A glutamate in a short helix, one residue from the end of the chain, marks this site on the target, a cyanophage baseplate Pam3 plug gp18 domain-containing protein from Enterobacterales. The binder is a nanobody. All structures and outcomes here are computed from models of the interface rather than measured.

Target sequence: MTAIIPLEQQPNQSLTIRLDNARYEITLKTLTAELMAISIARDDVLLVQNQRAMPGLLLLPNHLASRYGNFMFVTTNDEYPYYTAFGVGHELHYIPASEL

Starting nanobody: EVQLVESGGGLVQAGGFLRLSCELRGSTLSLFPMAWFRQAPGKEREFVAGMKSKAIYGEFVKGRFTISRDNAKSTVYLQMSSLKPEDTAIYFCARLLYLTTTSEPSGFDYWGRGTQVTVSS

Folding the sequences together gives this model.
């Protein structure tokens, strides 16, 4: 079942969350007035680092997601994700492997 | 388990219409592009229509078919009108997982079993 990652409306943040028996560290940074970057580590292994946050695409390449779930930003009109809208139209979703 | 279940095919006379349905089970319809392909005997699968936020059609469609989706019912539709005998084929629903768009069958990760459409003259 998909889950919404509880992001704060902060321009830079990091959080740790357990999903399907793995510990993820998710870091968001503001790059410009319109763009953010995301980093994701699973069980202390960095999977993506400072990747531009894009809507509507799975964030992890297939070989890194493997048997684990993946992540996707979902925004109102396929806008680029931005911290001022987290929780009010811009969401980060976790999609478990069973739904991929 | 992710599943695609097509329905609505059948036998129809030329000039007629049909609506095909494709239900996505075990996943969220709105997250991924969806498409319809068709395959006539002895031919390769052919792109008919695809959609995520907006629709794209194969050139042979020429306004005769419309793709749409209902996220609440987890269902994608193909409304076919002005049907011709050459539209006779098995129609397949497919989901695109790792690309934003493509009309190539190799880009799609899940396929339904298909529904037969037969257009008689």
């Amino acid at each position: 079942m998909t889950a919404i990652i509880p992001l704060e409306q902060q321009p830079n943040q990091s959080l740790t969350i357990r999903l399907d028996n793995a510990r993820y560290e998710i870091t968001l940074k503001t790059l410009t007035a319109e763009l953010m970057a995301i980093s994701i580590a699973r069980d202390d292994v960095l999977l993506v680092q400072n990747q531009r946050a894009m809507p509507g695409l799975l964030l992890l390449p297939n070989h890194l997601a493997s048997r684990y779930g993946n992540f996707m930003f979902v925004t109102t009109n396929d806008e680029y994700p931005y911290y001022t809208a987290f929780g009010v139209g811009h969401e980060l979703h976790y999609i478990p492997a069973s739904e991929l | 388990e992710v599943q695609l279940v097509e329905s609505g095919g059948g036998l129809v006379q030329a000039g007629g219409f049909l609506r095909l349905s494709c239900e996505l089970r075990g996943s969220t319809l709105s997250l991924f592009p969806m498409a319809w392909f068709r395959q006539a005997p002895g031919k390769e699968r052919e792109f008919v229509a695809g959609m995520k936020s907006k629709a794209i059609y194969g050139e042979f469609v020429k306004g005769r078919f419309t793709i749409s989706r209902d996220n609440a019912k987890s269902t994608v539709y193909l409304q076919m009108s002005s049907l011709k005998p050459e539209d006779t084929a098995i129609y397949f629903c497919a989901r695109l997982l790792y690309l934003t768009t493509t009309s190539e069958p190799s880009g799609f990760d899940y396929w339904g079993r298909g529904t037969q459409v037969t257009v008689s003259s």

Numbering runs sequentially along each chain, without an antibody scheme. At the start, binder Ser27 and Arg95 hydrogen-bond to the backbone of that glutamate, target Glu99. Each mutant is made from, and compared with, the best design so far.

## Mutant 1

What do G26Q and L31V in CDR1 do alongside Y98H in CDR3?

Prediction: Computed binding goes down. Binder Leu31 originally rests against target Met72 and Ile95, while binder Tyr98 touches target Leu58 and hydrogen-bonds to Asn62. Valine and histidine may fall short of these partners, though the mutant cannot be placed reliably.

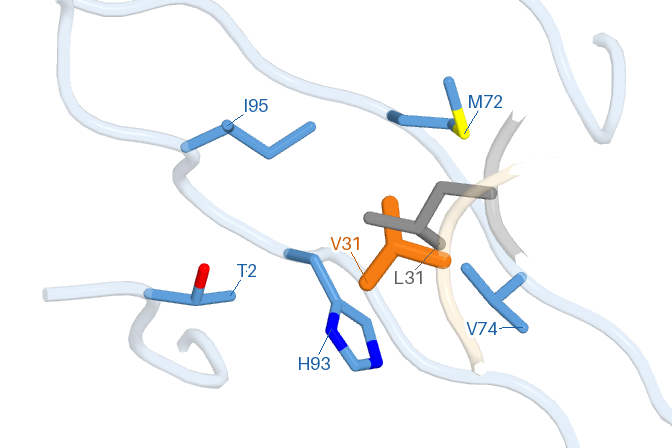
L31V near target Met72 and Ile95, with the old side chain gray, the new one orange and target residues blue. Throughout, dashed lines are the polar contacts of just the one model drawn; the text follows the consensus of the predictions, so the two can differ.

## Mutant 2

How does the nanobody fare with F32I, R95M and Y98R?

Prediction: It is a far poorer predicted binder, with no dependable pose. Methionine cannot reproduce the side-chain hydrogen bond from binder Arg95 to target Glu99, and isoleucine may cover target Leu58, Met72 and Leu100 less well than phenylalanine.

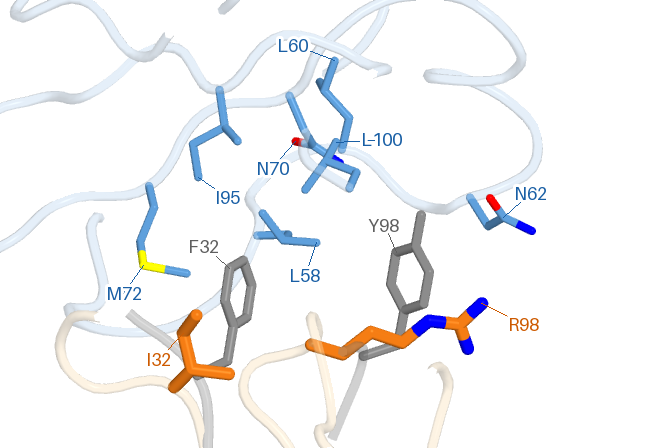
Y98R and F32I, overlaid on the earlier pose, near target Leu58, Asn62, Met72 and Leu100.

## Mutant 3

What follows from G26K, T28H and L31M, all in CDR1?

Prediction: Affinity is expected to fall sharply. Binder Gly26 and Thr28 only graze the target around Glu99. Larger residues might disturb this loop, but the modelled complex is too uncertain to tell.

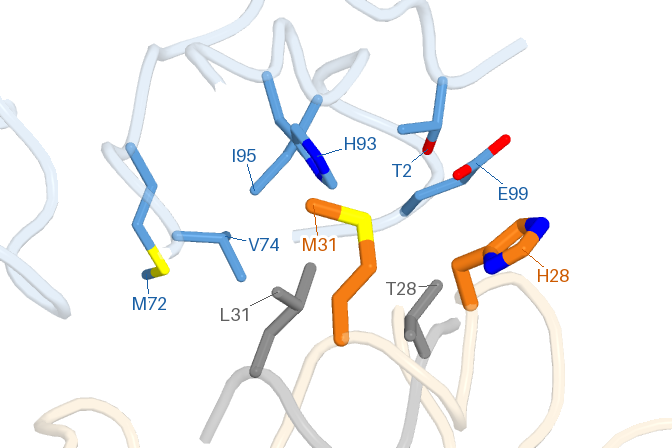
L31M and T28H near target Thr2, Met72, Ile95 and Glu99.

## Mutant 4

What happens when K52N in CDR2 joins Y98F?

Prediction: The mutant is predicted to bind far worse, and its placement is unresolved. Phenylalanine lacks the hydroxyl that probably bonds to target Asn62. Binder Lys52 only brushes target Gly56, but its replacement may contribute too.

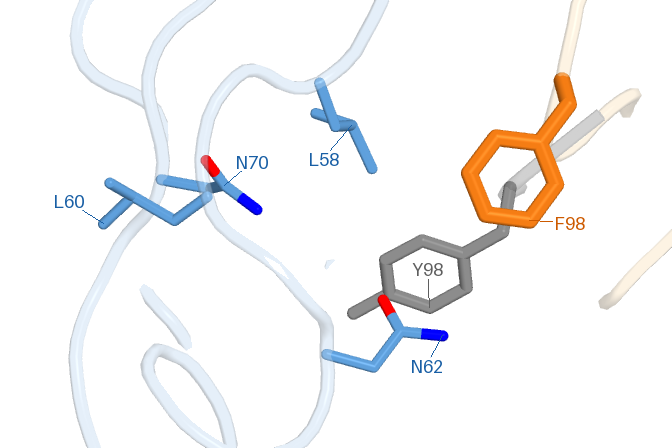
Y98F beside target Leu58 and Asn62.

## Mutant 5

How do S53H and L97V affect binding?

Prediction: They are expected to reduce affinity. Binder Leu97 lies against target Leu58 and Leu100, whereas binder Ser53 hardly reaches target Asp78. The shorter valine may leave a hydrophobic gap, although no reliable structure shows this.

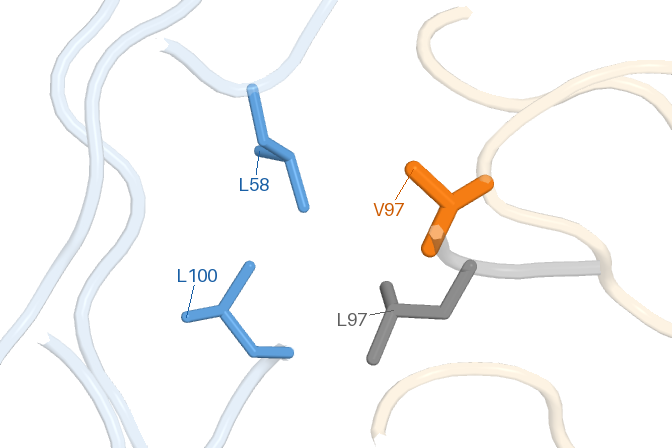
L97V beside target Leu58 and Leu100.

## Mutant 6

What about T28L, F32N and L97F together?

Prediction: Computed binding drops steeply, and no clear pose emerges. Binder Phe32 and Leu97 both contact target Leu58 and Leu100, a greasy surface where asparagine may be too polar and a ring at position 97 too bulky.

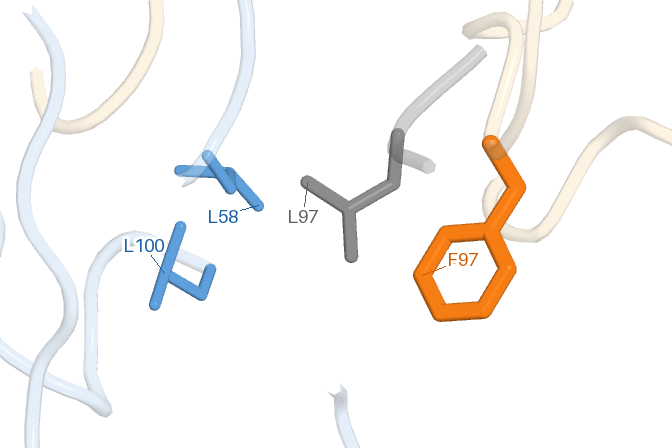
L97F, overlaid on the earlier pose, with target Leu58 and Leu100.

## Mutant 7

What do Y98R and T100I do in CDR3?

Prediction: The result is a poorer predicted binder, so the starting design stays. The replacements remove a ring from target Leu58 and Asn62 and enlarge the residue beside target Leu57. Without a trustworthy pose, the cause remains open.

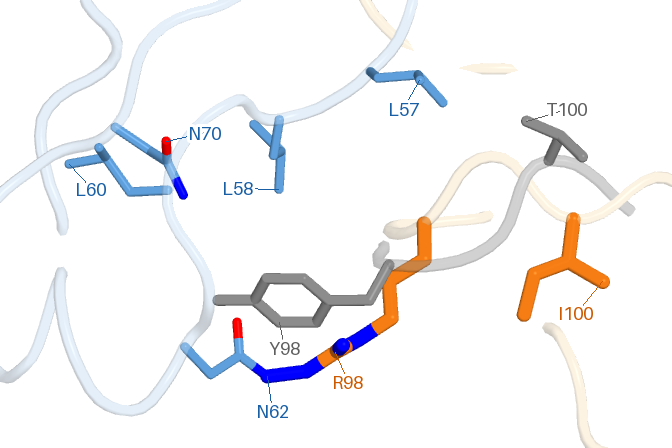
Y98R and T100I near target Leu57, Leu58 and Asn62.

## Mutant 8

What comes of L29Y in CDR1 with S53R in CDR2?

Prediction: Computed binding goes up, and both replacements are kept. Binder Leu29 has no steady partner, but tyrosine lies against target Thr2, Met72, His93 and Ile95 and hydrogen-bonds to His93. A ring with a polar tip plausibly suits this mixed surface. Binder Arg53 reaches target Val74 and bonds to Asp78 and the Thr75 backbone.

Elsewhere, binder Ser27 and Thr28 gain hydrogen bonds to target Glu99, while binder Val2, Leu31 and Phe32 lose some packing.

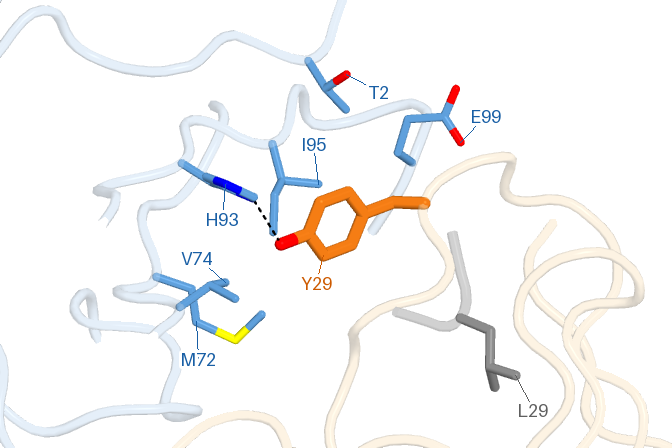
L29Y near target Thr2, Met72, His93 and Ile95, with the old binder overlaid on the new pose.

## Mutant 9

How does this design respond to L31E and Y98Q?

Prediction: It is predicted to bind better, and both carry forward. Binder Glu31 touches target Val74 just as leucine does. Binder Tyr98 by now only skims target Leu58, whereas glutamine settles against Leu57. The ring may have become dispensable in this interface.

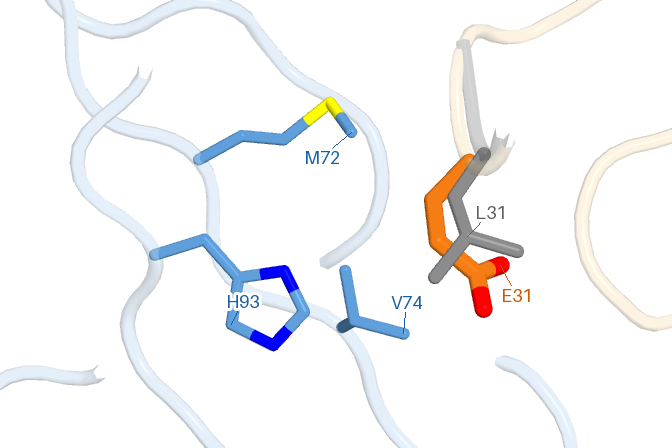
L31E near target Met72, Val74 and His93.

## Mutant 10

What is the effect of K52R with S103T?

Prediction: The pair is expected to enhance affinity and is retained. Binder Lys52 bonds to the backbone of target Pro55 and touches Gly56 and Asp78. Arginine instead forms a salt bridge with Asp78, a plausible source of the gain, since binder position 103 has no steady contact either way.

Binder Tyr29 and Arg53 gain bonds to target Glu99 and Thr76, respectively, and binder Phe32 returns to target Met72, though some other contacts lapse.

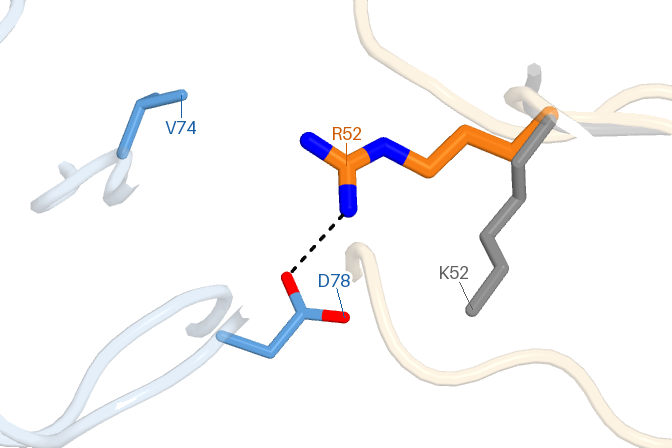
K52R near target Val74 and Asp78, with the old binder overlaid on the new pose.

## Mutant 11

What do G26N and Y29H do to binding?

Prediction: Computed binding falls a long way, leaving the pose uncertain. Histidine may be too small and polar to replace binder Tyr29 against target Met72, His93 and Ile95. Losing the flexible glycine could also matter.

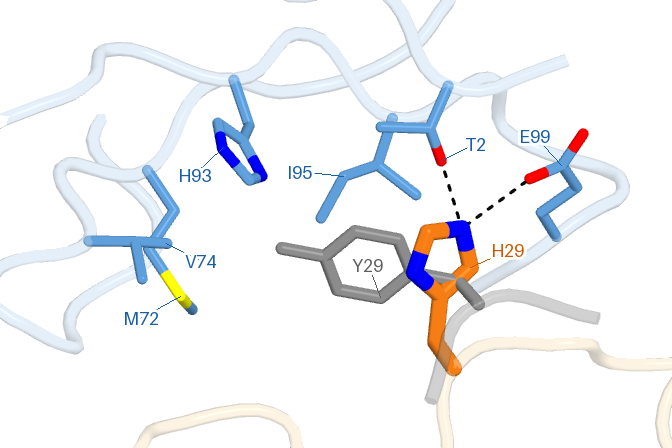
Y29H near target Met72, His93 and Ile95.

## Mutant 12

What if Y29L is paired with R53G?

Prediction: This is a much poorer predicted binder, with no settled placement. Leucine has no hydroxyl to offer target His93, and glycine has no side chain to reach the backbone of target Thr76. Either loss could be responsible.

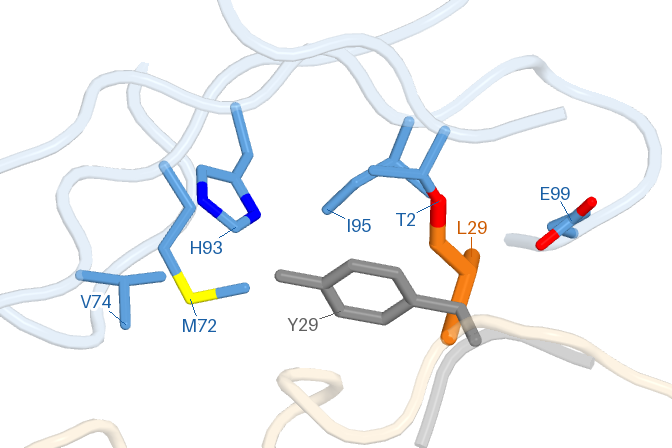
Y29L near target Thr2, Met72 and His93.

## Mutant 13

How do Y29M and R53H fare at the same positions?

Prediction: They are expected to reduce affinity greatly. Neither new residue holds a steady contact. The nanobody shifts, and its Ser27 leaves target Glu99 for the backbones of Ser98 and Leu100, suggesting that the replaced pair helps position the binder.

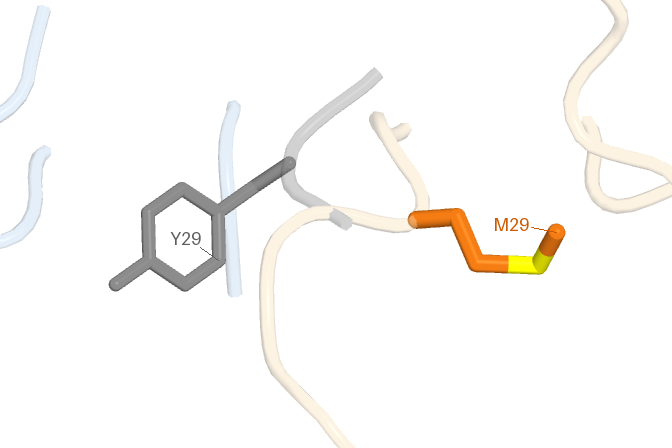
Y29M, with the old binder overlaid on the new pose and no target residue near enough to draw.

## Mutant 14

What happens with K54N, T101I and Y110W?

Prediction: The mutant is a better predicted binder and becomes the best design so far. Binder Trp110, like tyrosine, rests on target Leu100 and bonds to its backbone, and the larger ring may cover it more fully. Binder positions 54 and 101 still lack steady contacts, while binder Tyr29 adds packing against target Glu99. The contacts do not single out one replacement.

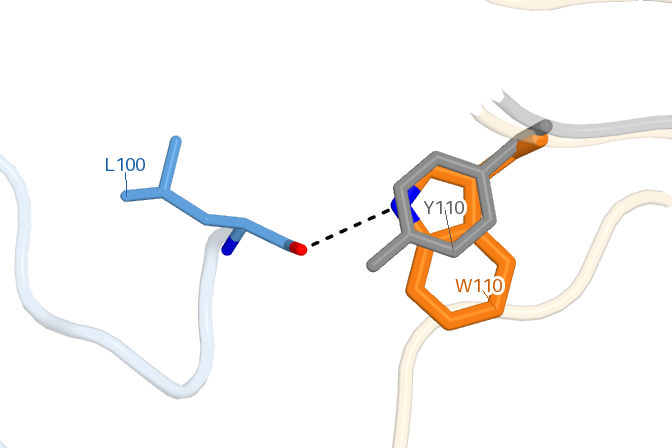
Y110W beside target Leu100.

## Mutant 15

What results from S27D, E31Q and R52H?

Prediction: Computed binding goes down sharply, and the complex is poorly defined. Aspartate may repel target Glu99, to which binder Ser27 hydrogen-bonds. Histidine, shorter than arginine and mostly neutral, is unlikely to preserve the salt bridge with target Asp78.

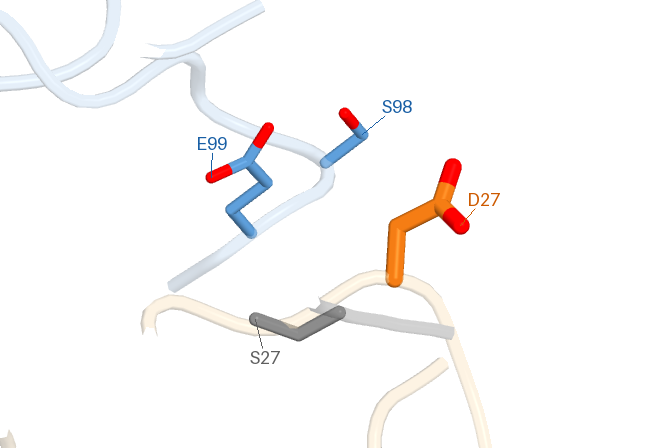
S27D beside target Ser98 and Glu99.

## Mutant 16

How do R95Y and L99I in CDR3 change things?

Prediction: The nanobody is predicted to bind much worse. Binder Tyr95 loses arginine's bond to the target Glu99 backbone, and binder Thr28 and Tyr29 also let go of that glutamate. Binder Ile99 keeps leucine's backbone bond to target Gly56 and its contact with Met72, but loses Val74. The disruption around target Glu99 seems the larger problem.

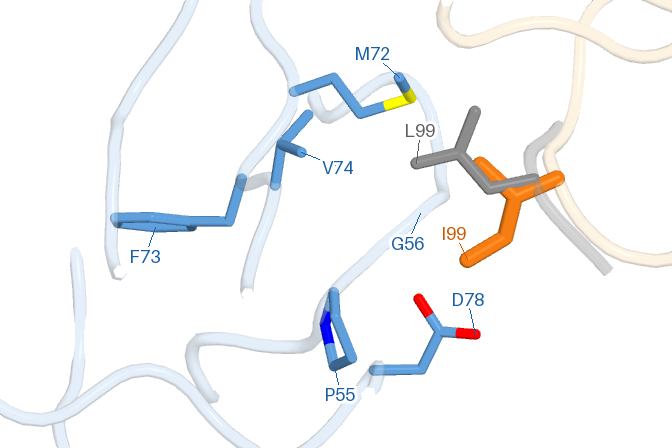
L99I near target Gly56, Met72 and Val74.

## Mutant 17

And if L99I comes with R53Q instead?

Prediction: Computed binding goes down. Binder Ile99 now preserves leucine's contacts, but Gln53 loses arginine's bonds to the backbones of target Thr75 and Thr76. The salt bridge from binder Arg52 to target Asp78 also disappears. This points toward R53Q without clearing L99I.

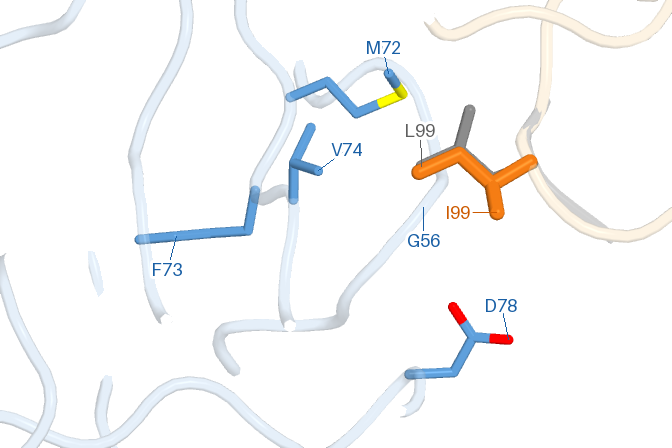
L99I near target Gly56, Met72, Val74 and Asp78.

## Mutant 18

What do F32Y and R52L do together?

Prediction: They are expected to reduce affinity substantially, and no reliable pose results. Leucine cannot pair with the charge of target Asp78, and tyrosine may force a hydroxyl among target Met72, Ile95 and Leu100.

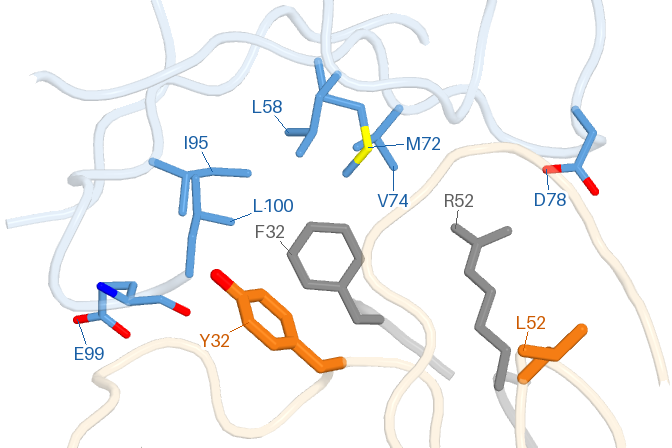
F32Y and R52L, overlaid on the earlier pose, near target Met72, Asp78, Ile95 and Leu100.

## What the target wants

The best design overall is mutant 14, carrying L29Y, L31E, K52R, S53R, K54N, Y98Q, T101I, S103T and Y110W. It is predicted to bind far better than the start, with a confidently modelled interface.

Final nanobody: EVQLVESGGGLVQAGGFLRLSCELRGSTYSEFPMAWFRQAPGKEREFVAGMRRNAIYGEFVKGRFTISRDNAKSTVYLQMSSLKPEDTAIYFCARLLQLTITTEPSGFDWWGRGTQVTVSS

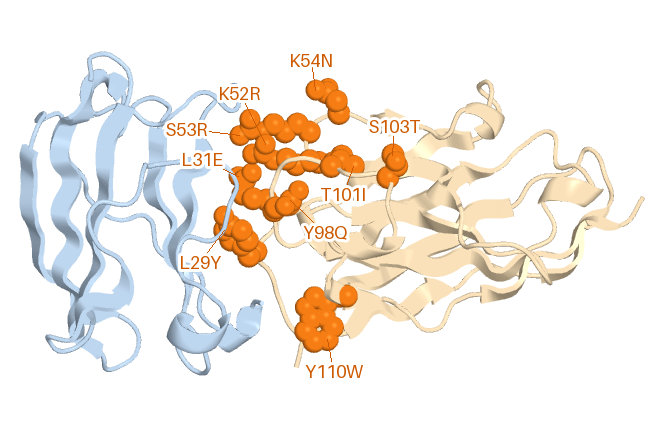
The final complex, with the target pale blue, the binder pale orange and side chains that differ from the start as orange spheres.

The predictions favor a binder that surrounds target Glu99 with hydrogen bonds, here from its Ser27, its Arg95 and the backbone of its residues 28 and 29. They favor binder Tyr29 against target Met72, His93 and Ile95, and hydrophobic binder Phe32, Leu97 and Trp110 around target Leu100. Arginines suit binder positions 52 and 53, one pairing with target Asp78 and the other reaching the backbone of Thr75 and Thr76. Binder Gln98 and Leu99 hold the target loop at Leu57 and Gly56.

The predictions argue against shrinking binder Tyr29, adding polarity at 32, placing an acid at 27, resizing Leu97, or giving up the arginines at 52, 53 and 95. Because every mutant combines replacements, these preferences for single positions remain inferences.